Scientist: The target is a MoaD/ThiS family protein from Bilophila: MLIEIRRFATLPPHTPENDRLDVAEGTTAGEAMHILNIRSAETLILVNGVHAGPDRILNDGDRLAFVPAAEAANS

The starting design is a 92-residue helical minibinder: SLYVDRIIKKAVKLLAEYVISRVKARKPVSKEEEKKWLEKVEKKLDEIMNSPEHRKQIESWAKTVNEKTLFLLIYAAVDKQLEEMIEELVAQ

The two are predicted to dock like this:
Amino acid sequence: MLIEIRRFATLPPHTPENDRLDVAEGTTAGEAMHILNIRSAETLILVNGVHAGPDRILNDGDRLAFVPAAEAANS
Amino acid sequence: SLYVDRIIKKAVKLLAEYVISRVKARKPVSKEEEKKWLEKVEKKLDEIMNSPEHRKQIESWAKTVNEKTLFLLIYAAVDKQLEEMIEELVAQ
């Protein structure tokens, strides 16, 4: 199934990175994040604009967004 | 909350300017069109962000994340609507 990937690293005017990921049915948001080598401890997940946990099972055509949690990086 | 009200006002302005800049990158836009479209996009984003579903999510995030992350989450949450508005204006 094809999942649309959006990575929100910084605010506008920067456009989010866009990609597509082909995964097996039953793949979770956390599994997709691991395939993409994105660190789960520092990343928030949205599925179709709604905050989701890593156990959220994905459906074909879902829009998966990753947002960095900013606080830990600068100490 | 008053904090969320302030955040939404800032996010509306930031993202509306972003939408217009994306349209300007794809076609010529007159000063008159730019002003008209910016006002329309600001109004629509304000309505979207203050809708019950979005407002609840933003209020919840405001309790747990800093302002920068909150803006990124709002951006991510309305990303599809931003794309739809860009395409609509480009098509005009």

How does it sit?

Colleague: Its fourth helix lies across the target's strands, near F8, L44, L46 and V67, while its first and third helices meet neighbouring loops. Every structure and effect on binding here is a computed estimate, not a measurement.

Scientist: The first candidate is Y18A, in helix 1, where tyrosine rests on target P12 and P13. Does the binder become less sticky?

Colleague: No, it is predicted to be equally sticky, so the start remains the incumbent. Alanine still reaches P12, and binder L14 picks up target L11. The ring seems dispensable in this design.

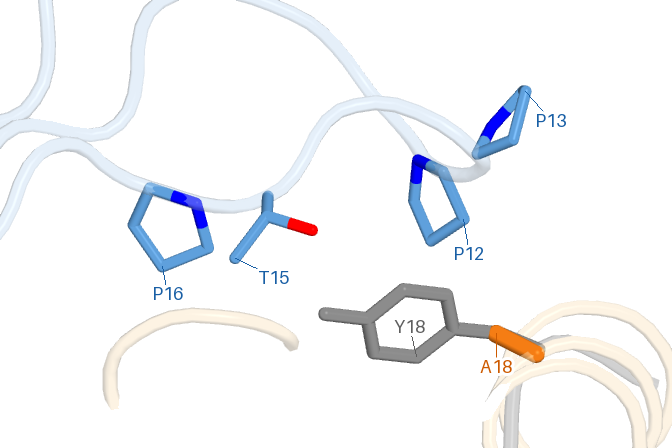
Y18A near target P12, P13, T15 and P16, with the old side chain gray, the new one orange and target residues blue. Dashes in these pictures mark polar contacts in a single prediction; the text counts only contacts that most of the models share.

Scientist: In helix 3, Q57 hydrogen-bonds to the backbone of target G49 and H51 and touches V50. Is binding diminished by Q57M?

Colleague: No, predicted binding is undiminished, and the incumbent stays. Methionine only grazes that loop, so those hydrogen bonds apparently contribute little.

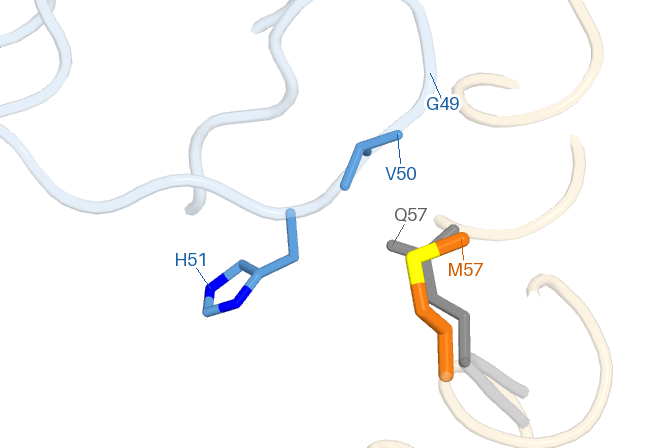
Q57M beside target G49, V50 and H51.

Scientist: A77, in helix 4, skims target L46 and G49. How does A77W affect recognition?

Colleague: Modelled recognition suffers badly. Tryptophan hydrogen-bonds to the G49 backbone, but binder Q57 loses its hydrogen bonds and binder W61 leaves target L46. The bulky ring probably crowds the interface.

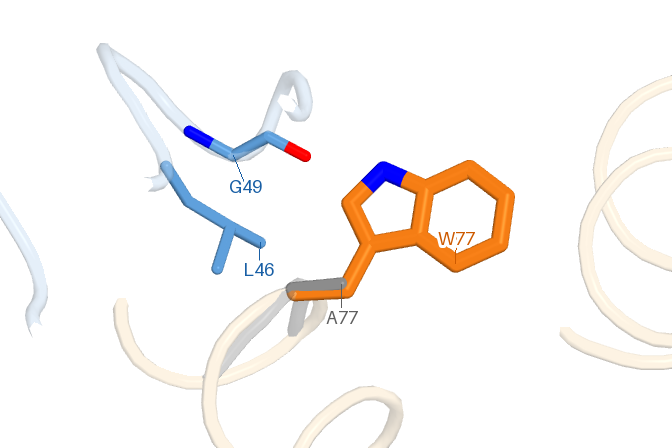
A77W beside target L46 and G49.

Scientist: Assess whether L72A with D79E damages binding. In helix 4, L72 touches target T10 and L11, while D79 touches F8 and forms salt bridges with R6 and R63.

Colleague: It does; predicted binding suffers. Glutamate keeps the salt bridges, while alanine makes only glancing contact. Lost hydrophobic packing is plausible, but neither edit is isolated.

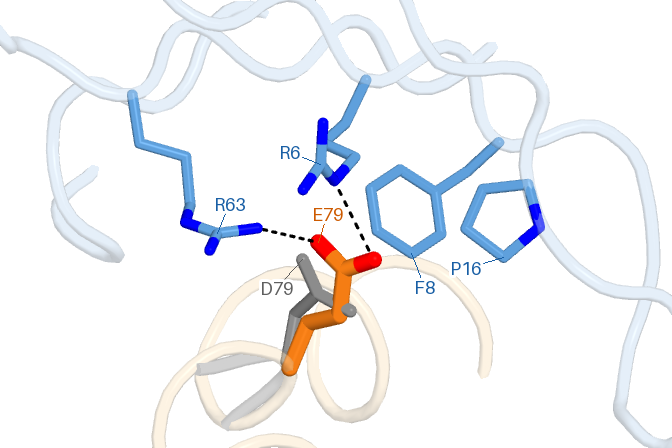
D79E among target R6, F8, P16 and R63.

Scientist: On that helix, F71 touches target L11, and Y75 contacts F8, L11 and P12 and hydrogen-bonds to the H14 backbone. Is the binder less sticky with F71Y and Y75E?

Colleague: Yes, less sticky in the prediction. Y71 finds no lasting contact, and E75 keeps only F8. A carboxylate may suit this nonpolar patch poorly, though either edit could be responsible.

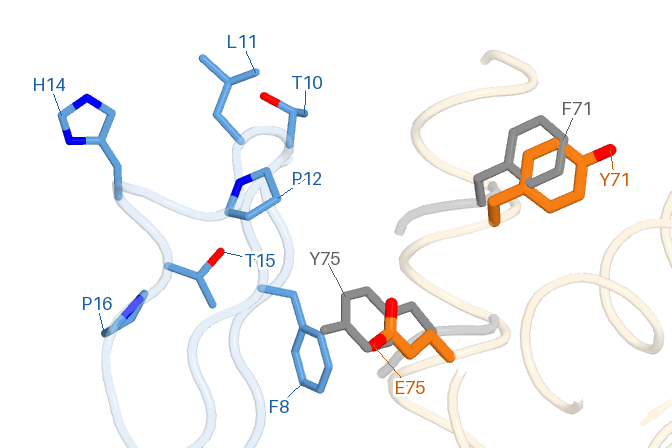
Y75E and F71Y near target F8, L11, P12 and H14.

Scientist: A77 skims target L46 and G49, and K80 lies against target R63. Is binding diminished by A77V with K80N?

Colleague: Yes, predicted binding is diminished. Both positions keep their neighbours, but binder Q57 loses its hydrogen bonds and binder E83 its bridge to R63. Crowding at 77 would fit the tryptophan result, although K80N may contribute.

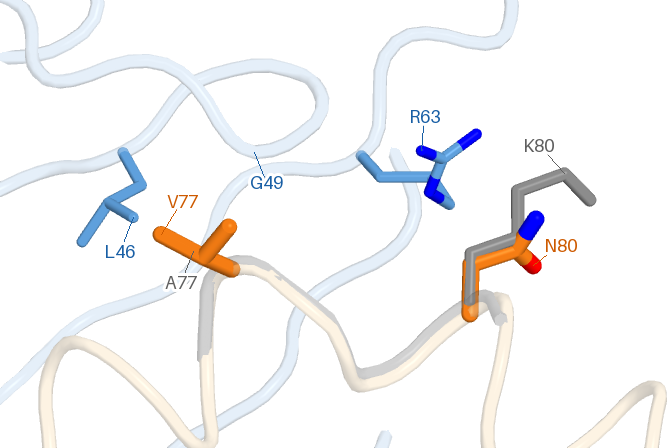
K80N and A77V near target L46, G49 and R63.

Scientist: What does K80R alone, at that contact with target R63, do to recognition?

Colleague: Modelled recognition looks essentially the same, so the start is still the incumbent. Arginine keeps the contact, and sitting near a like charge seems no costlier than it is for lysine.

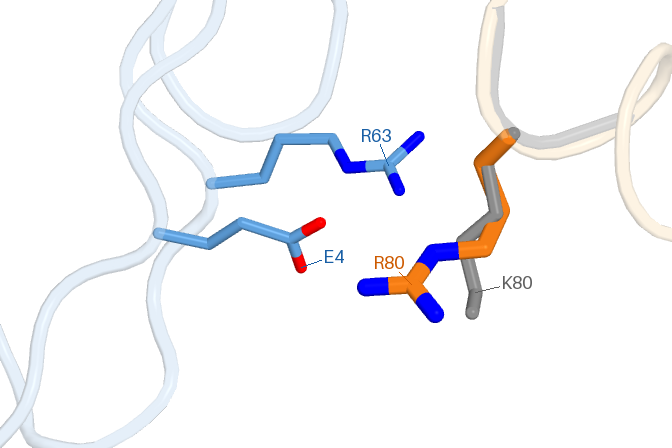
K80R near target E4 and R63.

Scientist: L73, in helix 4, meets target L44 and V67, and D79 pairs with target R6 and R63. Does L73N with D79W damage binding?

Colleague: It does; predicted binding suffers severely, with no reliable placement for the binder. Putting an amide against hydrophobic residues or removing the arginines' acidic partner could each explain it.

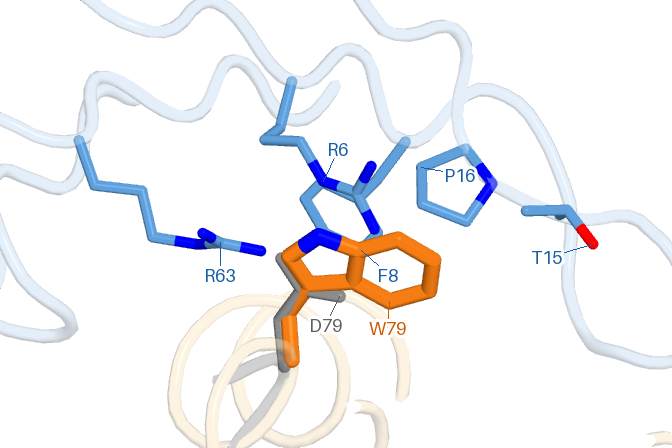
D79W laid onto the earlier design's pose, near target R6, F8 and R63.

Scientist: N66, in the loop before helix 4, brushes target A70 and E71. Does N66S make the binder less sticky?

Colleague: No, it is predicted to be stickier, and this candidate becomes the incumbent. The backbone of S66 now hydrogen-bonds to E71, perhaps because the smaller residue lets the loop settle closer.

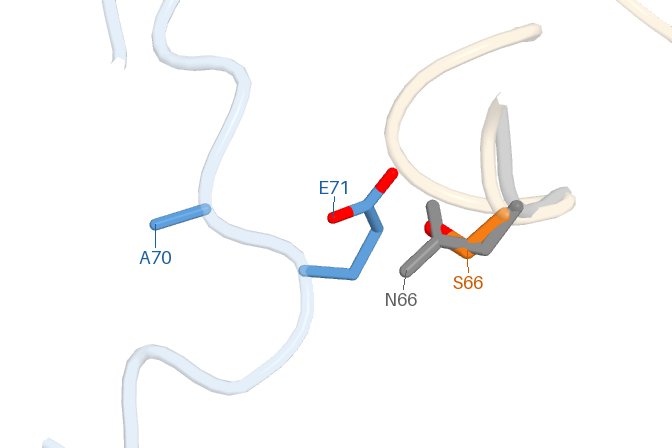
N66S beside target A70 and E71.

Scientist: Y75 now contacts target F8, L11, P12 and P16 and hydrogen-bonds to the H14 backbone. Is binding diminished by Y75H?

Colleague: No; predicted binding is enhanced, and the edit joins N66S in the incumbent. Histidine keeps F8, P12 and P16 but gives up L11 and the hydrogen bond. A smaller ring may fit better while preserving packing that glutamate cannot offer.

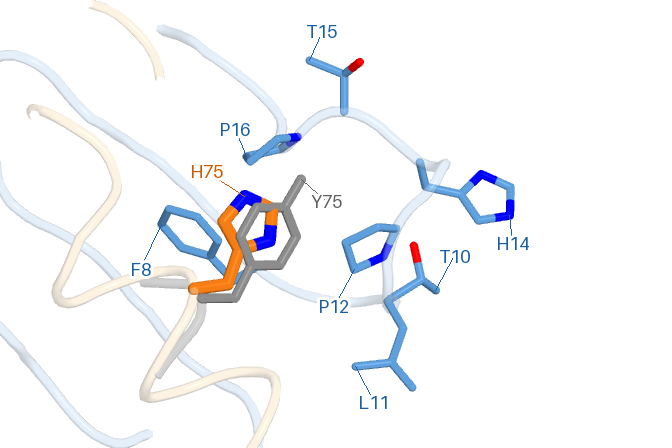
Y75H among target F8, L11, P12, H14 and P16.

Scientist: A76, in helix 4, nestles against target F8 and L46. How does A76G affect recognition?

Colleague: Modelled recognition suffers. Glycine hardly reaches either, and binder V65 and S66 let go of target E71. Removing the methyl probably leaves a gap and loosens the helix.

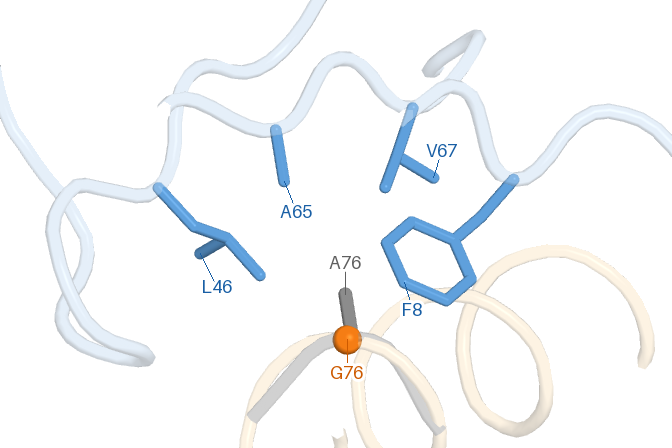
A76G near target F8, L46, A65 and V67.

Scientist: Assess whether Y18L damages binding, with tyrosine still resting on target P12 and P13.

Colleague: It does; predicted binding falls sharply. Leucine keeps only P13, and binder H75 loses target P12 and P16. Since alanine is tolerated in the starting design, ring loss alone is a poor explanation; leucine's shape or the changed background may matter.

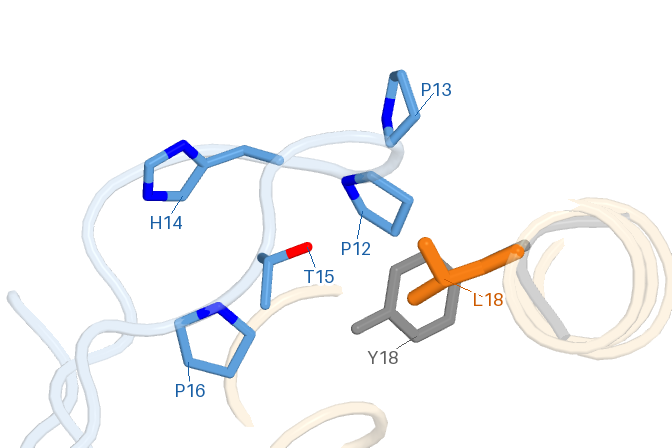
Y18L beside the target loop from P12 to P16.

Scientist: E83, in helix 4, forms a salt bridge with target R6. Is the binder less sticky with E83Y?

Colleague: Yes, it is expected to be less sticky. Tyrosine finds no stable partner, so the lost charge pair is the likely cost.

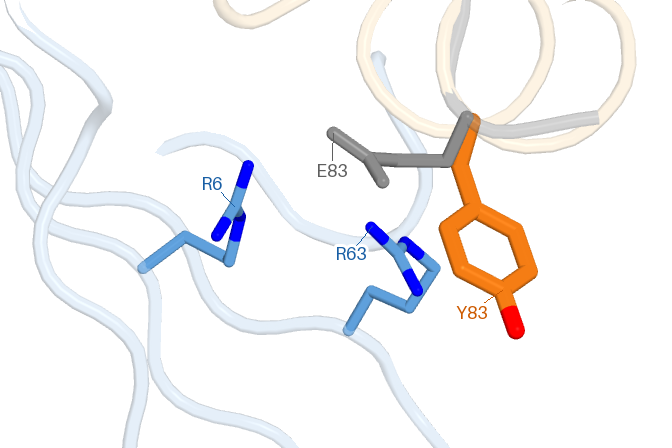
E83Y near target R6 and R63.

Scientist: The binder's loop residue V65 touches target E71. Is binding diminished by V65N?

Colleague: No, it is undiminished in the prediction, and the incumbent stays. Asparagine grazes target L44 and A69, while binder S66 and T69 lose their hydrogen bonds to E71. The contacts don't explain why that costs so little.

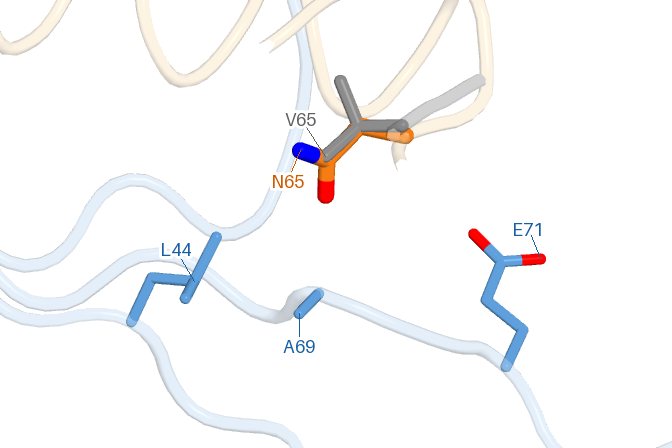
V65N near target L44, A69 and E71.

Scientist: Q57 hydrogen-bonds to the backbone of target G49 and H51, and A76 sits against target F8 and L46. How do Q57N and A76T together affect recognition?

Colleague: Modelled recognition suffers greatly, and the binder has no dependable position. Methionine is tolerated at 57, which casts suspicion on a branched, polar threonine in the snug site at 76, but the edits aren't separated.

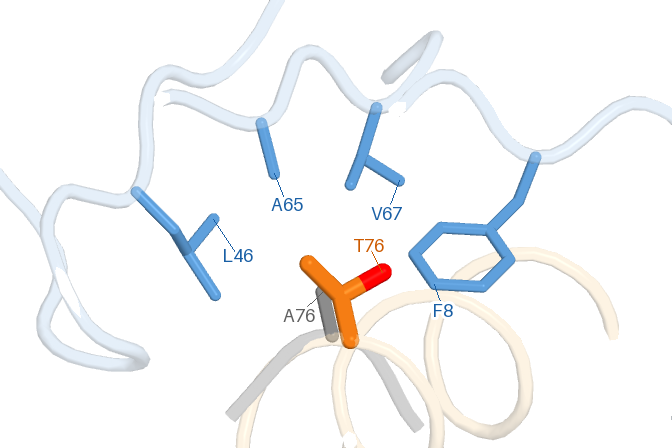
A76T near target F8, L46, A65 and V67.

Scientist: T64, in helix 3, brushes target E71, and L73 meets target L44 and V67. Does T64V with L73I damage binding?

Colleague: It doesn't; predicted binding improves, and both edits enter the incumbent. V64 still only brushes E71, I73 keeps L44, and binder Y18 gains a hydrogen bond to the target H14 backbone. The binder may seat slightly differently, but neither edit can take the credit alone.

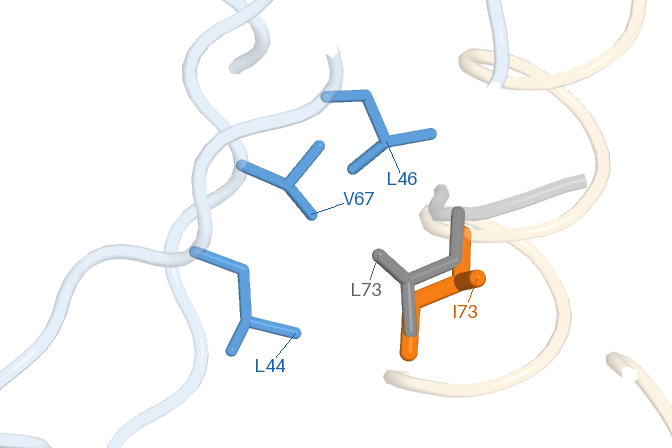
L73I beside target L44, L46 and V67.

Scientist: L72 now touches target A9, and E83 pairs with target R6. Does L72M with E83K make the binder less sticky?

Colleague: Yes, far less sticky by prediction, with no trustworthy arrangement of the complex. Lysine would face a like charge, which fits the tyrosine result at 83, though methionine may also contribute.

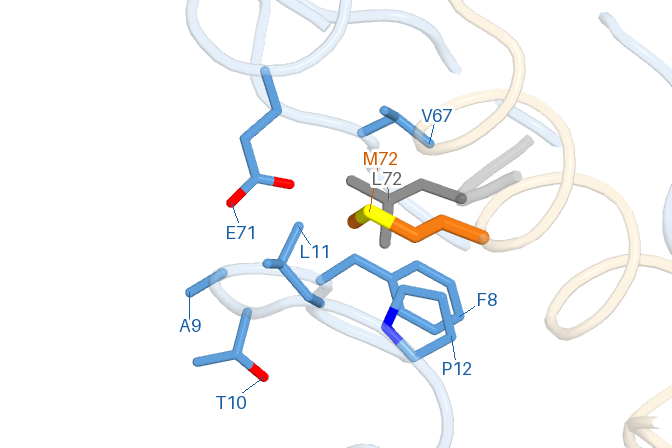
L72M near target F8, A9, T10, L11 and V67.

Scientist: Is binding diminished by L72F alone, replacing that leucine against target A9?

Colleague: Yes, predicted binding is greatly diminished. Phenylalanine spreads across target F8 through L11, V67 and P68, while binder Y18 loses target H14. The ring may wedge the partners out of register, so more contact need not mean a better fit.

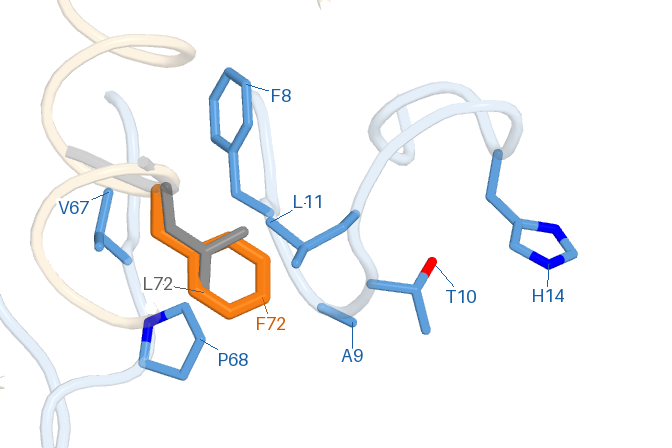
L72F among target F8, A9, T10, L11, V67 and P68.

Scientist: Which design is best overall?

Colleague: The incumbent with T64V, N66S, L73I and Y75H, which has a confidently modelled interface and is predicted to bind far better than the start: SLYVDRIIKKAVKLLAEYVISRVKARKPVSKEEEKKWLEKVEKKLDEIMNSPEHRKQIESWAKVVSEKTLFLIIHAAVDKQLEEMIEELVAQ

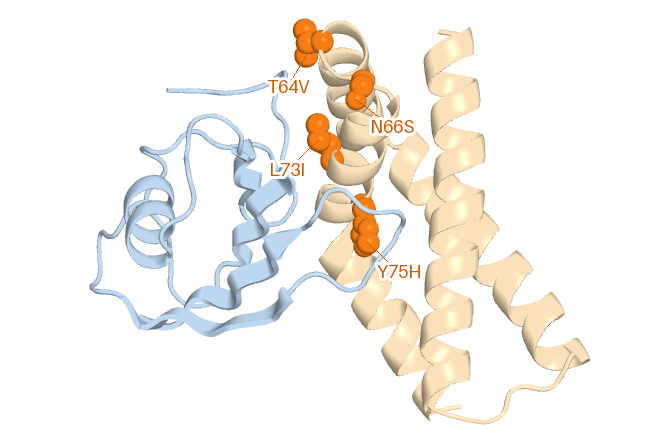
The whole final complex, with the target pale blue, the binder pale orange and side chains that differ from the start as orange spheres.

Scientist: What does this target want from a binder?

Colleague: The predictions favor an interface carried by helix 4, with closely fitted side chains: leucine at 72 by target A9, an aliphatic residue at 73 against target L44, and histidine at 75 and alanine at 76 against target F8. They favor acids at 79 and 83, facing the target's R6 and R63, serine at 66 beside target E71, and keeping tyrosine at 18 along the target's proline-rich loop. Binder positions 57, 65 and 80 each tolerate a substitution.

They argue against bulk at 72 or 77, glycine at 76, leucine at 18 and losing the acid at 83. Polar residues at 73 or 76 and glutamate at 75 also look unfavorable, though that evidence comes only from paired edits.